# A nanobody against a bacterial SnoaL-like domain-containing protein

Target sequence: MLKELTERYIKVFGEKDLNSVSLLFDDDFVLEDPIVKRVEGKSKSLEIVKNIFNSCDKLSFSAKNIYMEDDITIIEFVLVLDKQRLEGVDIIKWENEKMKELRAYLDIPKG

Starting nanobody: QVQLQESGGGTVQPGGSLKLSCSAAPEIAVSRYNMGWFRQAPGQEREFVAGINGLSGKTYYADSVKGRFTISRDNAMNAVYLQMNSVKAEDTAVYYCAAASAYSPVGILEEYDYWGQGTQVTVSS

In silico complex, binder last:
Amino acid sequence: MLKELTERYIKVFGEKDLNSVSLLFDDDFVLEDPIVKRVEGKSKSLEIVKNIFNSCDKLSFSAKNIYMEDDITIIEFVLVLDKQRLEGVDIIKWENEKMKELRAYLDIPKG
Amino acid sequence: QVQLQESGGGTVQPGGSLKLSCSAAPEIAVSRYNMGWFRQAPGQEREFVAGINGLSGKTYYADSVKGRFTISRDNAMNAVYLQMNSVKAEDTAVYYCAAASAYSPVGILEEYDYWGQGTQVTVSS
């Protein structure tokens, strides 16, 4: 169940499908990159996603691995924004089949 | 406690070139932030000149400088540069380096939380 929802998130994010991403967010969703920013609220978090989609022409988002524990899923991801390749981990807390929190840990791009 | 420090300003003749540098403190990793150059001429509002999105590395330019200025970054040196070519009298201003969350739009002045003190560029005959 949560693995399938997590796979759906990966798919619709990779398609830059903001509306489908929105359907996965809880109204009180929190988006956090602990080094850079914490964003509270579905509306503000969607603005962040929209800005990521608009920062590139071509986006690829894929999982190397997906791990599950209770109400948490973890994506070991590769994110490609045009020529920029980013790797990291998304830790997603689920509640009532909606994303309640996503904590993103990005590896620093090599210069 | 200087977090962003500009250098390289000075006087240049019209049509000339100048390179500005911005050194960032370690807590502002230029590879993780939107980095931007803004400028302010006397009696004018501060305006966007050029920027780099922290996540994608995509560069953005104001129409007034497109084709003449080039922004770049050096992640190893934690620095951002503005190469100014074919300068014009209207390029005379104080130039500011700034940093914002990489999740914000690059060209929006109000999104920038960290600012340098500025470096003067004067284009004169």
């Amino acid at each position: 169940m949560l693995k399938e929802l997590t796979e759906r998130y990966i798919k619709v994010f990779g398609e830059k499908d903001l509306n489908s991403v929105s359907l996965l967010f809880d109204d009180d969703f929190v988006l956090e990159d602990p080094i850079v920013k914490r964003v509270e609220g579905k509306s503000k978090s969607l603005e962040i996603v929209k800005n990521i989609f608009n920062s590139c022409d071509k986006l690829s988002f894929s999982a190397k691995n997906i791990y599950m524990e209770d109400d948490i899923t973890i994506i070991e991801f590769v994110l490609v924004l045009d020529k920029q390749r980013l790797e990291g981990v998304d830790i997603i807390k689920w509640e009532n089949e909606k994303m309640k929190e996503l904590r993103a840990y990005l590896d620093i791009p090599k210069g | 406690q200087v977090q962003l420090q500009e250098s390289g300003g000075g006087t240049v003749q019209p049509g000339g070139s100048l390179k500005l540098s911005c050194s960032a403190a370690p807590e502002i990793a230029v590879s993780r932030y939107n980095m931007g150059w803004f400028r302010q001429a006397p009696g004018q509002e501060r305006e966007f000149v050029a920027g780099i999105n922290g996540l994608s590395g995509k560069t953005y330019y104001a129409d007034s400088v497109k084709g003449r200025f080039t922004i770049s970054r050096d992640n190893a040196m934690n620095a951002v540069y503005l190469q100014m070519n074919s300068v014009k009298a209207e390029d005379t201003a104080v130039y500011y380096c700034a940093a914002a969350s990489a999740y914000s739009p690059v060209g929006i002045l109000e999104e920038y939380d960290y600012w340098g003190q500025g470096t003067q560029v004067t284009v004169s005959s």

The site on this SnoaL-like protein combines helical residues (I48, N51, I52, S55), strand residues (L81, Q84, L86, L106) and loop residues, including D33, I35, V36, C56, D57, D82 and I108 to K110. The starting nanobody meets it with R32 in CDR1, L55 and S56 in CDR2, and Y103 and P105 in CDR3.

Numbering is sequential along each chain and follows no antibody scheme. From here on, residues belong to the nanobody unless marked as the target's. All structures and outcomes are computed, and none has been measured in an assay.

## The CDR2 and CDR3 contacts

What does Y103H do in CDR3?

Prediction: The mutant scores far below the starting design. Y103 lies against target V36, I48 and I52 and hydrogen-bonds to target D33. With histidine, no reliable complex emerges, perhaps because the smaller, more polar ring covers this hydrophobic patch poorly.

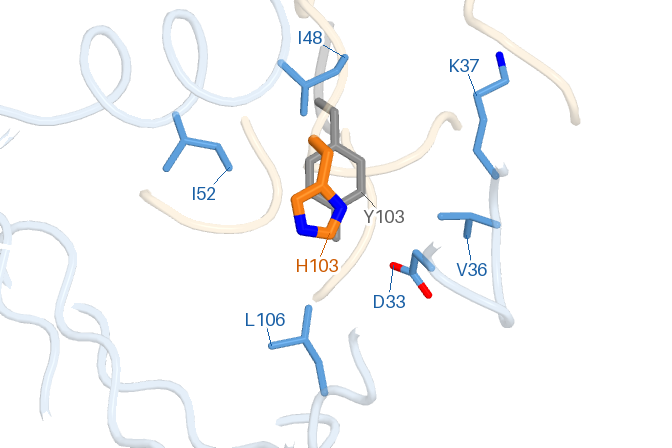
Y103H near target D33, V36, I48 and I52, with the old side chain gray, the new one orange and target residues blue. Only one of the repeated predictions is pictured each time, with dashes for its possible hydrogen bonds; the text follows the consensus of the predictions, so the two can differ.

How does L55N fare in CDR2?

Prediction: Computed affinity is far lower than for the starting design. L55 rests on target L86, whereas the asparagine mutant cannot be placed with confidence. An amide of similar size is probably a poor partner for this nonpolar surface.

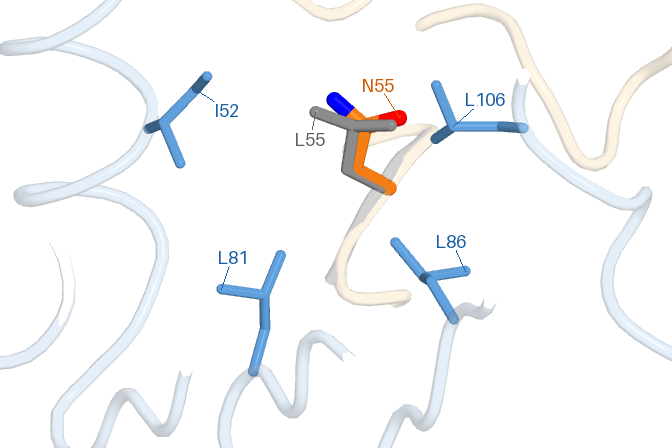
L55N laid onto the earlier design's pose, near target L81, L86 and L106.

What about N53Y, in the same loop?

Prediction: This mutant is expected to bind more tightly and becomes the current lead. N53 only grazes target S55, while the broader tyrosine lies against it. R32 trades target I35 for K110, L55 reaches target I108, and K58 meets target C56, although S56 stops packing against target S55. The ring may help by reseating its neighbours as well as adding surface.

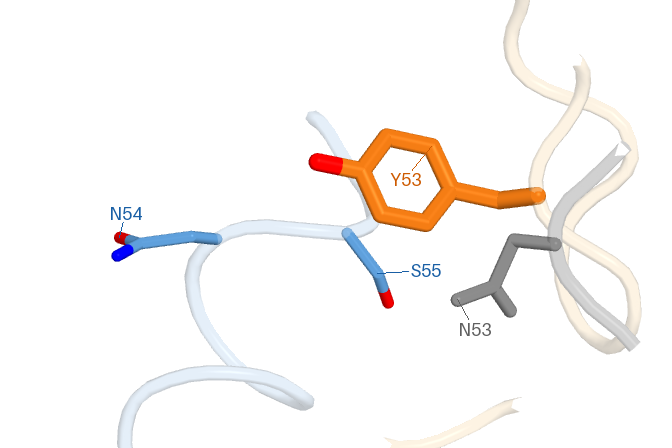
N53Y beside target N54 and S55.

What happens with S31R/S56Y/Y103N, which spans all three CDRs?

Prediction: It scores far below the current lead. In the lead, S31 and S56 hydrogen-bond to the backbone of target P109 and S55, respectively, and Y103 covers the hydrophobic patch. Enlarging both serines while removing the ring leaves no dependable binding mode, and the blame cannot be divided.

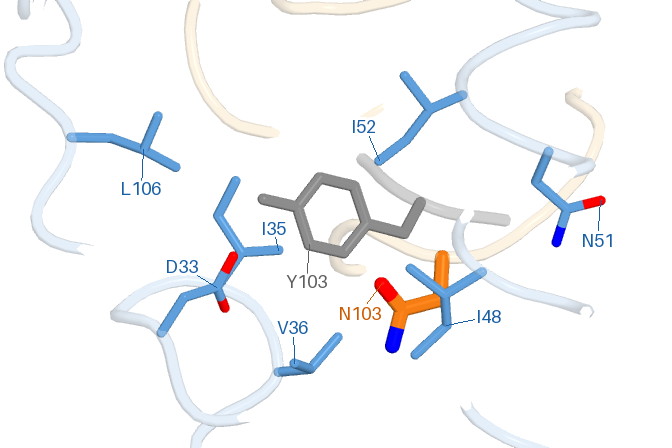
Y103N laid onto the earlier design's pose, near target D33, V36, I48 and I52.

How does G57L/A102L/V106I affect CDR2 and CDR3?

Prediction: Modelled affinity is higher, and all three substitutions join the current lead. G57 and A102 hardly reach the target, but L57 contacts target Q84 and L102 contacts target I35. L55 also gains target L106, while position 106 of the nanobody makes no lasting contact before or after. The leucines plausibly bury more surface, though neither is tested alone.

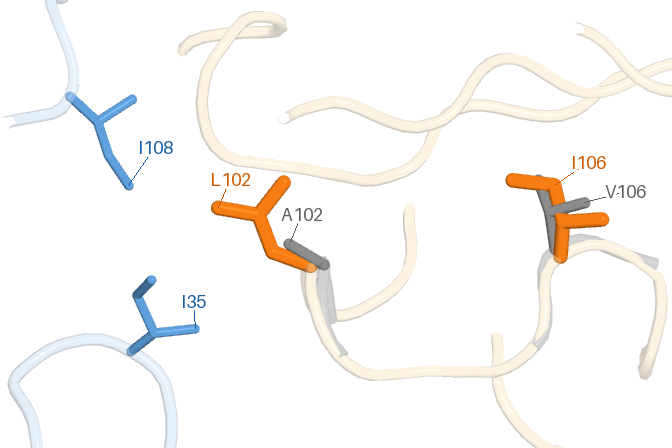
A102L and V106I, with target I35 and I108.

What if CDR2 takes three asparagines, Y53N/S56N/K58N?

Prediction: The mutant is predicted to bind much more weakly than the current lead. Position 53 leaves target S55, and position 56 gives up its hydrogen bond to that residue's backbone, lying against target V36 instead. Neutral N58 loses lysine's salt bridge to target D57, and L55 parts from target L86, L106 and I108. The whole loop appears displaced.

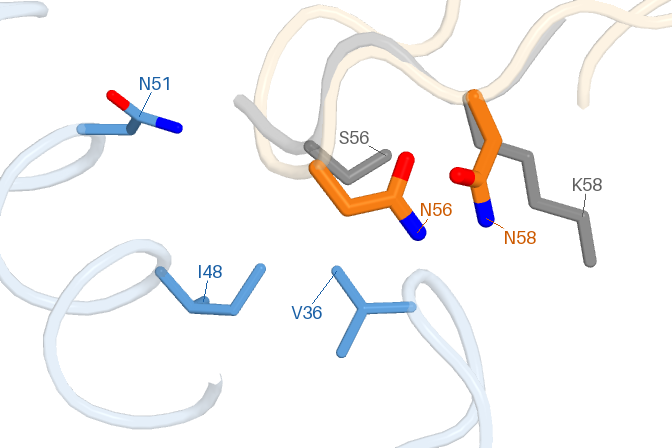
S56N and K58N near target V36, I48 and N51, with the old binder laid onto the new pose.

## CDR1 and the edges of the interface

What comes of A29T/L57G/Y103H?

Prediction: This combination scores far below the current lead. In CDR1, T29 only brushes target K110, which A29 rests against, and G57 loses target Q84. H103 keeps the hydrogen bond to target D33 but no longer covers target I35 and I52. A new hydrogen bond from Y60 to the backbone of target N54 does not compensate, suggesting that the lost packing matters.

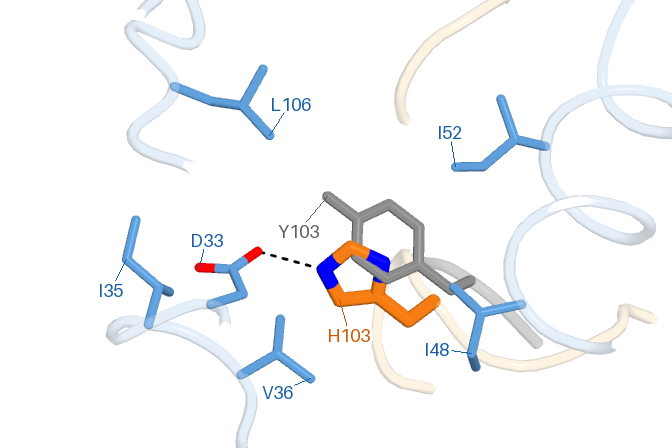
Y103H among target D33, I35, V36, I48 and I52.

Does L109P in CDR3 make a difference?

Prediction: Computed affinity is about the same, and the current lead stays. Neither residue makes a lasting target contact, and the loop seems to accommodate proline's restricted backbone.

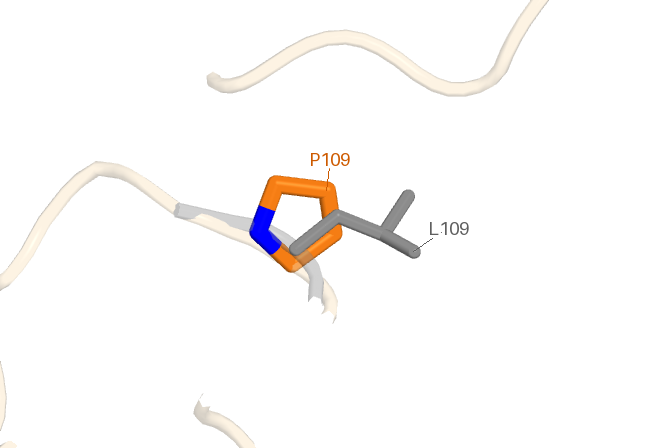
L109P, with no target residue close enough to draw.

What does A29T/Y33A/Y53N do?

Prediction: It scores below the current lead. T29 still contacts target K110, and position 33 has no steady contact either way. N53, however, only skims target S55, and L55 loses target L86, L106 and I108, while G54 gains a backbone hydrogen bond to target Q84. The decline fits the earlier benefit of Y53, though the CDR1 changes may contribute.

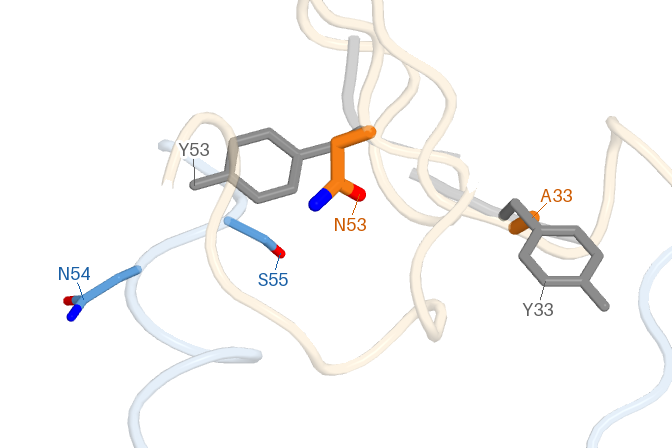
Y53N and Y33A, with target N54 and S55.

How does P26Y/A29Y/A100G fare?

Prediction: The mutant is expected to bind more tightly, and it becomes the current lead. Y29 replaces alanine against target K110, where a ring can lie along lysine's hydrocarbon stem. Positions 26 and 100 make no steady contact, so any effect of theirs is probably indirect. CDR2 also shifts: the G54 backbone bonds to target Q84, S56 meets target D82, and L55 leaves target L86, L106 and I108 but lies against target L81. No single substitution can take the credit.

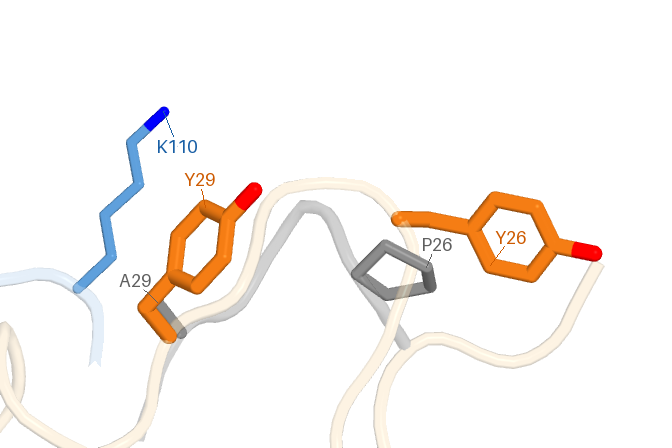
A29Y and P26Y, with target K110.

What is the effect of Y60S/S101L/Y103L?

Prediction: Modelled affinity is lower than the current lead's. L103 retains contact with target V36, I48 and I52, but its side chain cannot hydrogen-bond to target D33. L101 settles against target I35, and position 60 has no steady contact. CDR2 regains some packing but loses its backbone hydrogen bonds to target Q84. The added nonpolar contact apparently does not repay the lost polar bonds.

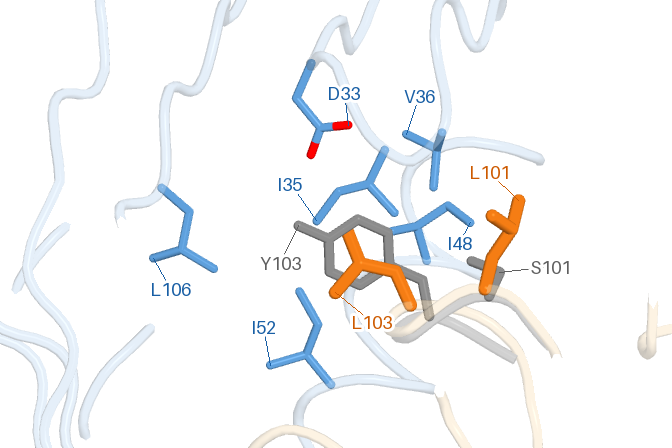
Y103L and S101L near target D33, I35, V36, I48 and I52.

What does Y29K do on its own?

Prediction: It is predicted to bind more weakly than the current lead. K29 loses the contact with target K110, and S31 loses its hydrogen bonds to the backbone of target P109 and K110. Losing the ring, possibly with repulsion between the lysines, seems to loosen CDR1, even as L55 recovers target L86, L106 and I108.

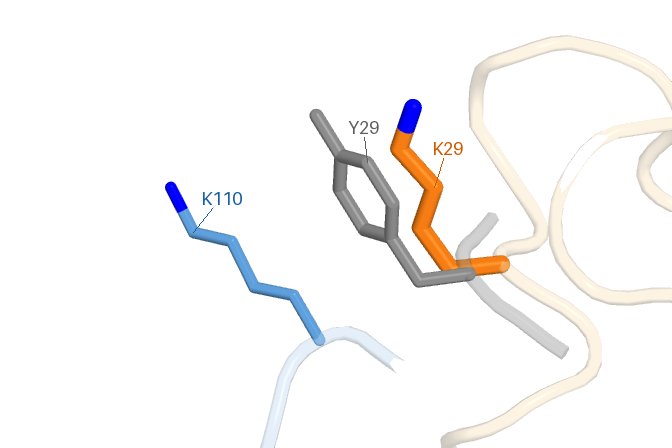
Y29K beside target K110.

And Y29N/S31G/S56T?

Prediction: This mutant scores far below the current lead. N29 scarcely reaches target K110, R32 leaves it too, and G31 has no hydroxyl for the target backbone. T56 keeps the hydrogen bond to target S55 but loses target C56 and D82, while G54 loses target Q84. Either loop could account for the drop.

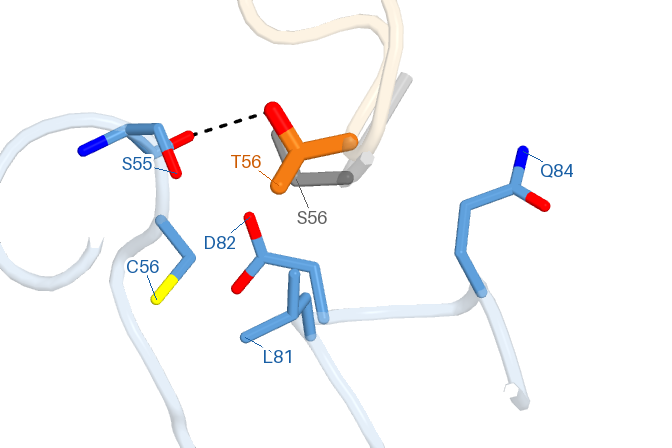
S56T among target S55, C56, L81, D82 and Q84.

What follows from R32Q in CDR1?

Prediction: It scores about level with the current lead, which keeps R32. Glutamine preserves both the packing against target I108 and the hydrogen bond to its backbone. Contact with target K110 disappears, as does that of L102 with target I35, but removing a positive charge near the target's lysine may offset these losses.

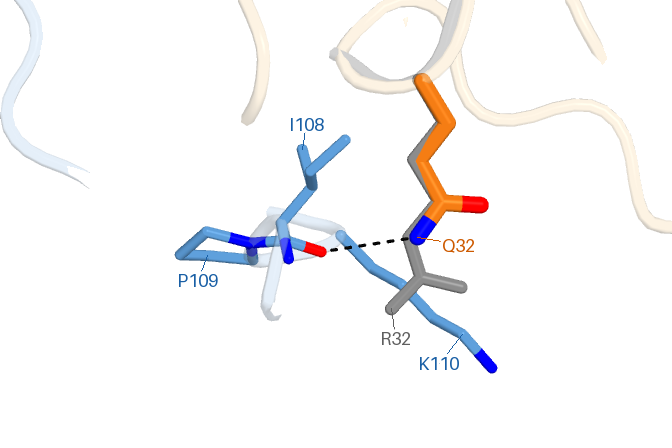
R32Q beside target I108, P109 and K110.

## The CDR2 turn and its partners

How does S56Y fare alone?

Prediction: Computed affinity falls far below the current lead's. S56 sits among target C56, L81 and D82 and hydrogen-bonds to the backbone of target S55. The tyrosine mutant finds no convincing placement, probably because its ring is too bulky for this niche.

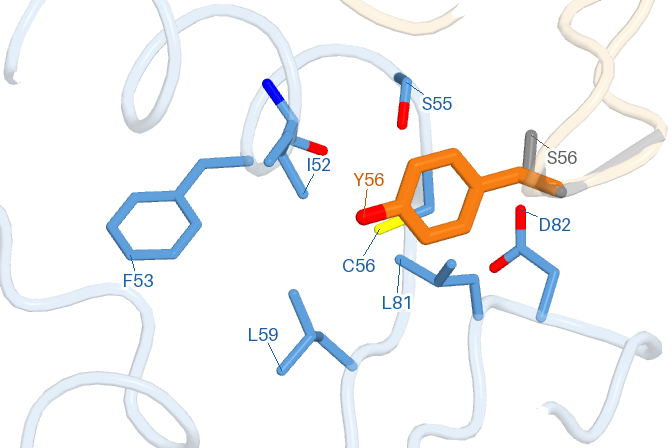
S56Y laid onto the earlier design's pose, near target S55, C56, L81 and D82.

What happens with Y53V/S56D/S101E?

Prediction: The mutant is expected to bind far more weakly than the current lead. Valine removes the ring against target S55, aspartate would bring negative charge near target D82, and glutamate would put a charge near hydrophobic target I35 and V36. Each could hurt, but the modelled complex is too uncertain to tell.

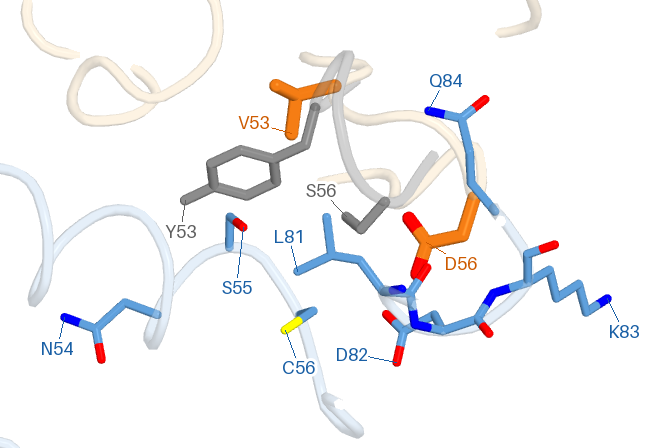
S56D and Y53V laid onto the earlier design's pose, near target S55, L81 and D82.

What about L55K/S56T/P105A?

Prediction: It scores far below the current lead. Lysine puts a charge where L55 meets target L81, threonine adds a methyl group in the serine's niche, and alanine removes the proline ring against target N51. With no trustworthy arrangement for the complex, these remain only possible causes.

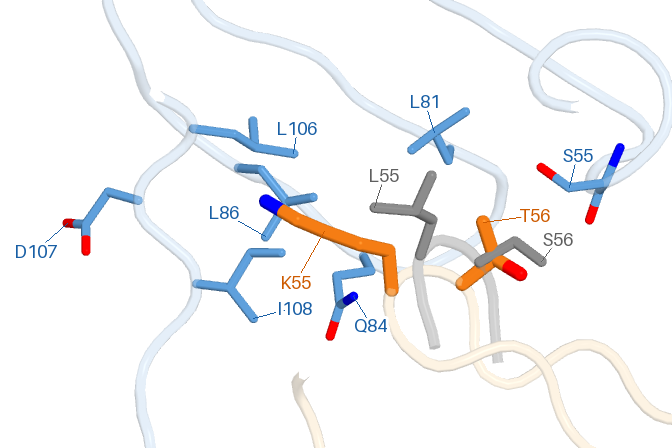
L55K and S56T laid onto the earlier design's pose, near target S55, L81, Q84 and L86.

What does Y29T/Y53N/G100A do?

Prediction: Modelled affinity is much lower than the current lead's. T29 and N53 only graze target K110 and S55, respectively, and position 100 still has no steady contact. R32 loses its packing with target K110 and S56 with target D82, although L57 regains target Q84. This fits the single substitutions that favor tyrosine at 29 and 53.

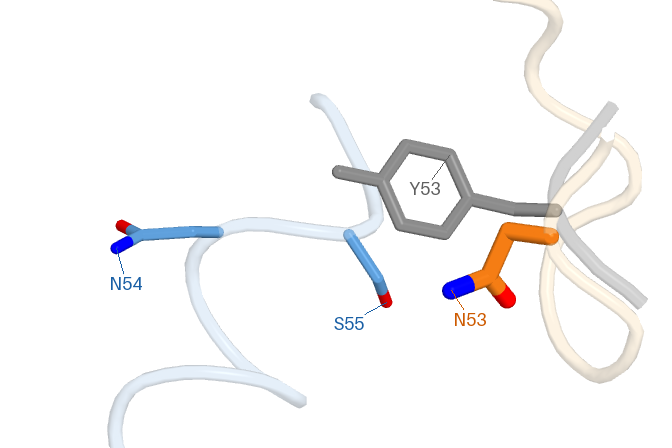
Y53N beside target N54 and S55.

How does Y29F/G54H/Y103F fare?

Prediction: It is predicted to bind far more weakly than the current lead. F103 lacks the hydroxyl for bonding to target D33, while F29 keeps a ring that could meet target K110. H54 adds bulk where the glycine backbone bonds to target Q84, possibly distorting the turn. No reliable complex emerges, so the effects cannot be separated.

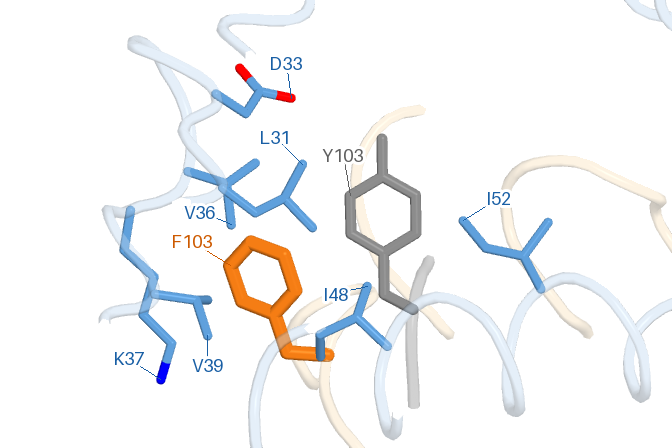
Y103F among target D33, V36, I48 and I52.

## The whole interface

The best design carries P26Y/A29Y/N53Y/G57L/A100G/A102L/V106I. It scores far above the starting nanobody, and its interface is confidently predicted.

Final sequence: QVQLQESGGGTVQPGGSLKLSCSAAYEIYVSRYNMGWFRQAPGQEREFVAGIYGLSLKTYYADSVKGRFTISRDNAMNAVYLQMNSVKAEDTAVYYCAAGSLYSPIGILEEYDYWGQGTQVTVSS

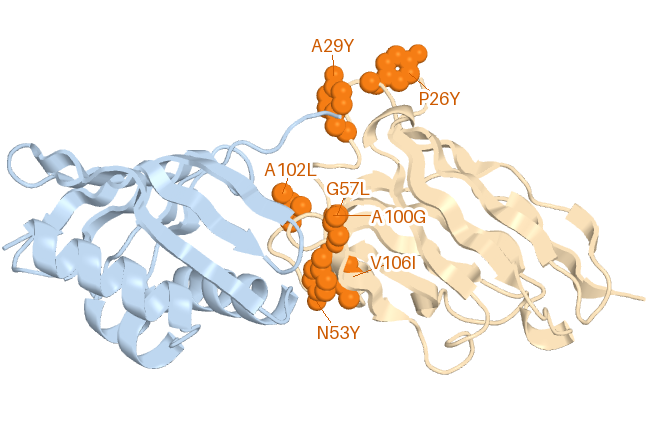
The final complex, with the target pale blue, the nanobody pale orange and side chains that differ from the start as orange spheres.

In CDR3, the predictions favor Y103, which pairs a ring for target I35, V36, I48 and I52 with a hydroxyl for target D33. L102 and P105 add packing beside it.

In CDR2, they favor tyrosine at 53, a hydrophobic leucine at 55 and a small, hydrogen-bonding serine at 56. G54 bonds to target Q84 and K58 pairs with target D57, although neither is tested alone.

In CDR1, they favor tyrosine at 29 against target K110, with S31 bonding to the nearby target backbone. Position 32 accepts either arginine or glutamine.

The predictions argue against histidine at 103, asparagine at 53 or 55, a bulky residue at 56 and lysine at 29. Combined substitutions also suggest, less directly, avoiding an acidic residue at 56 or the loss of the hydroxyl at 103.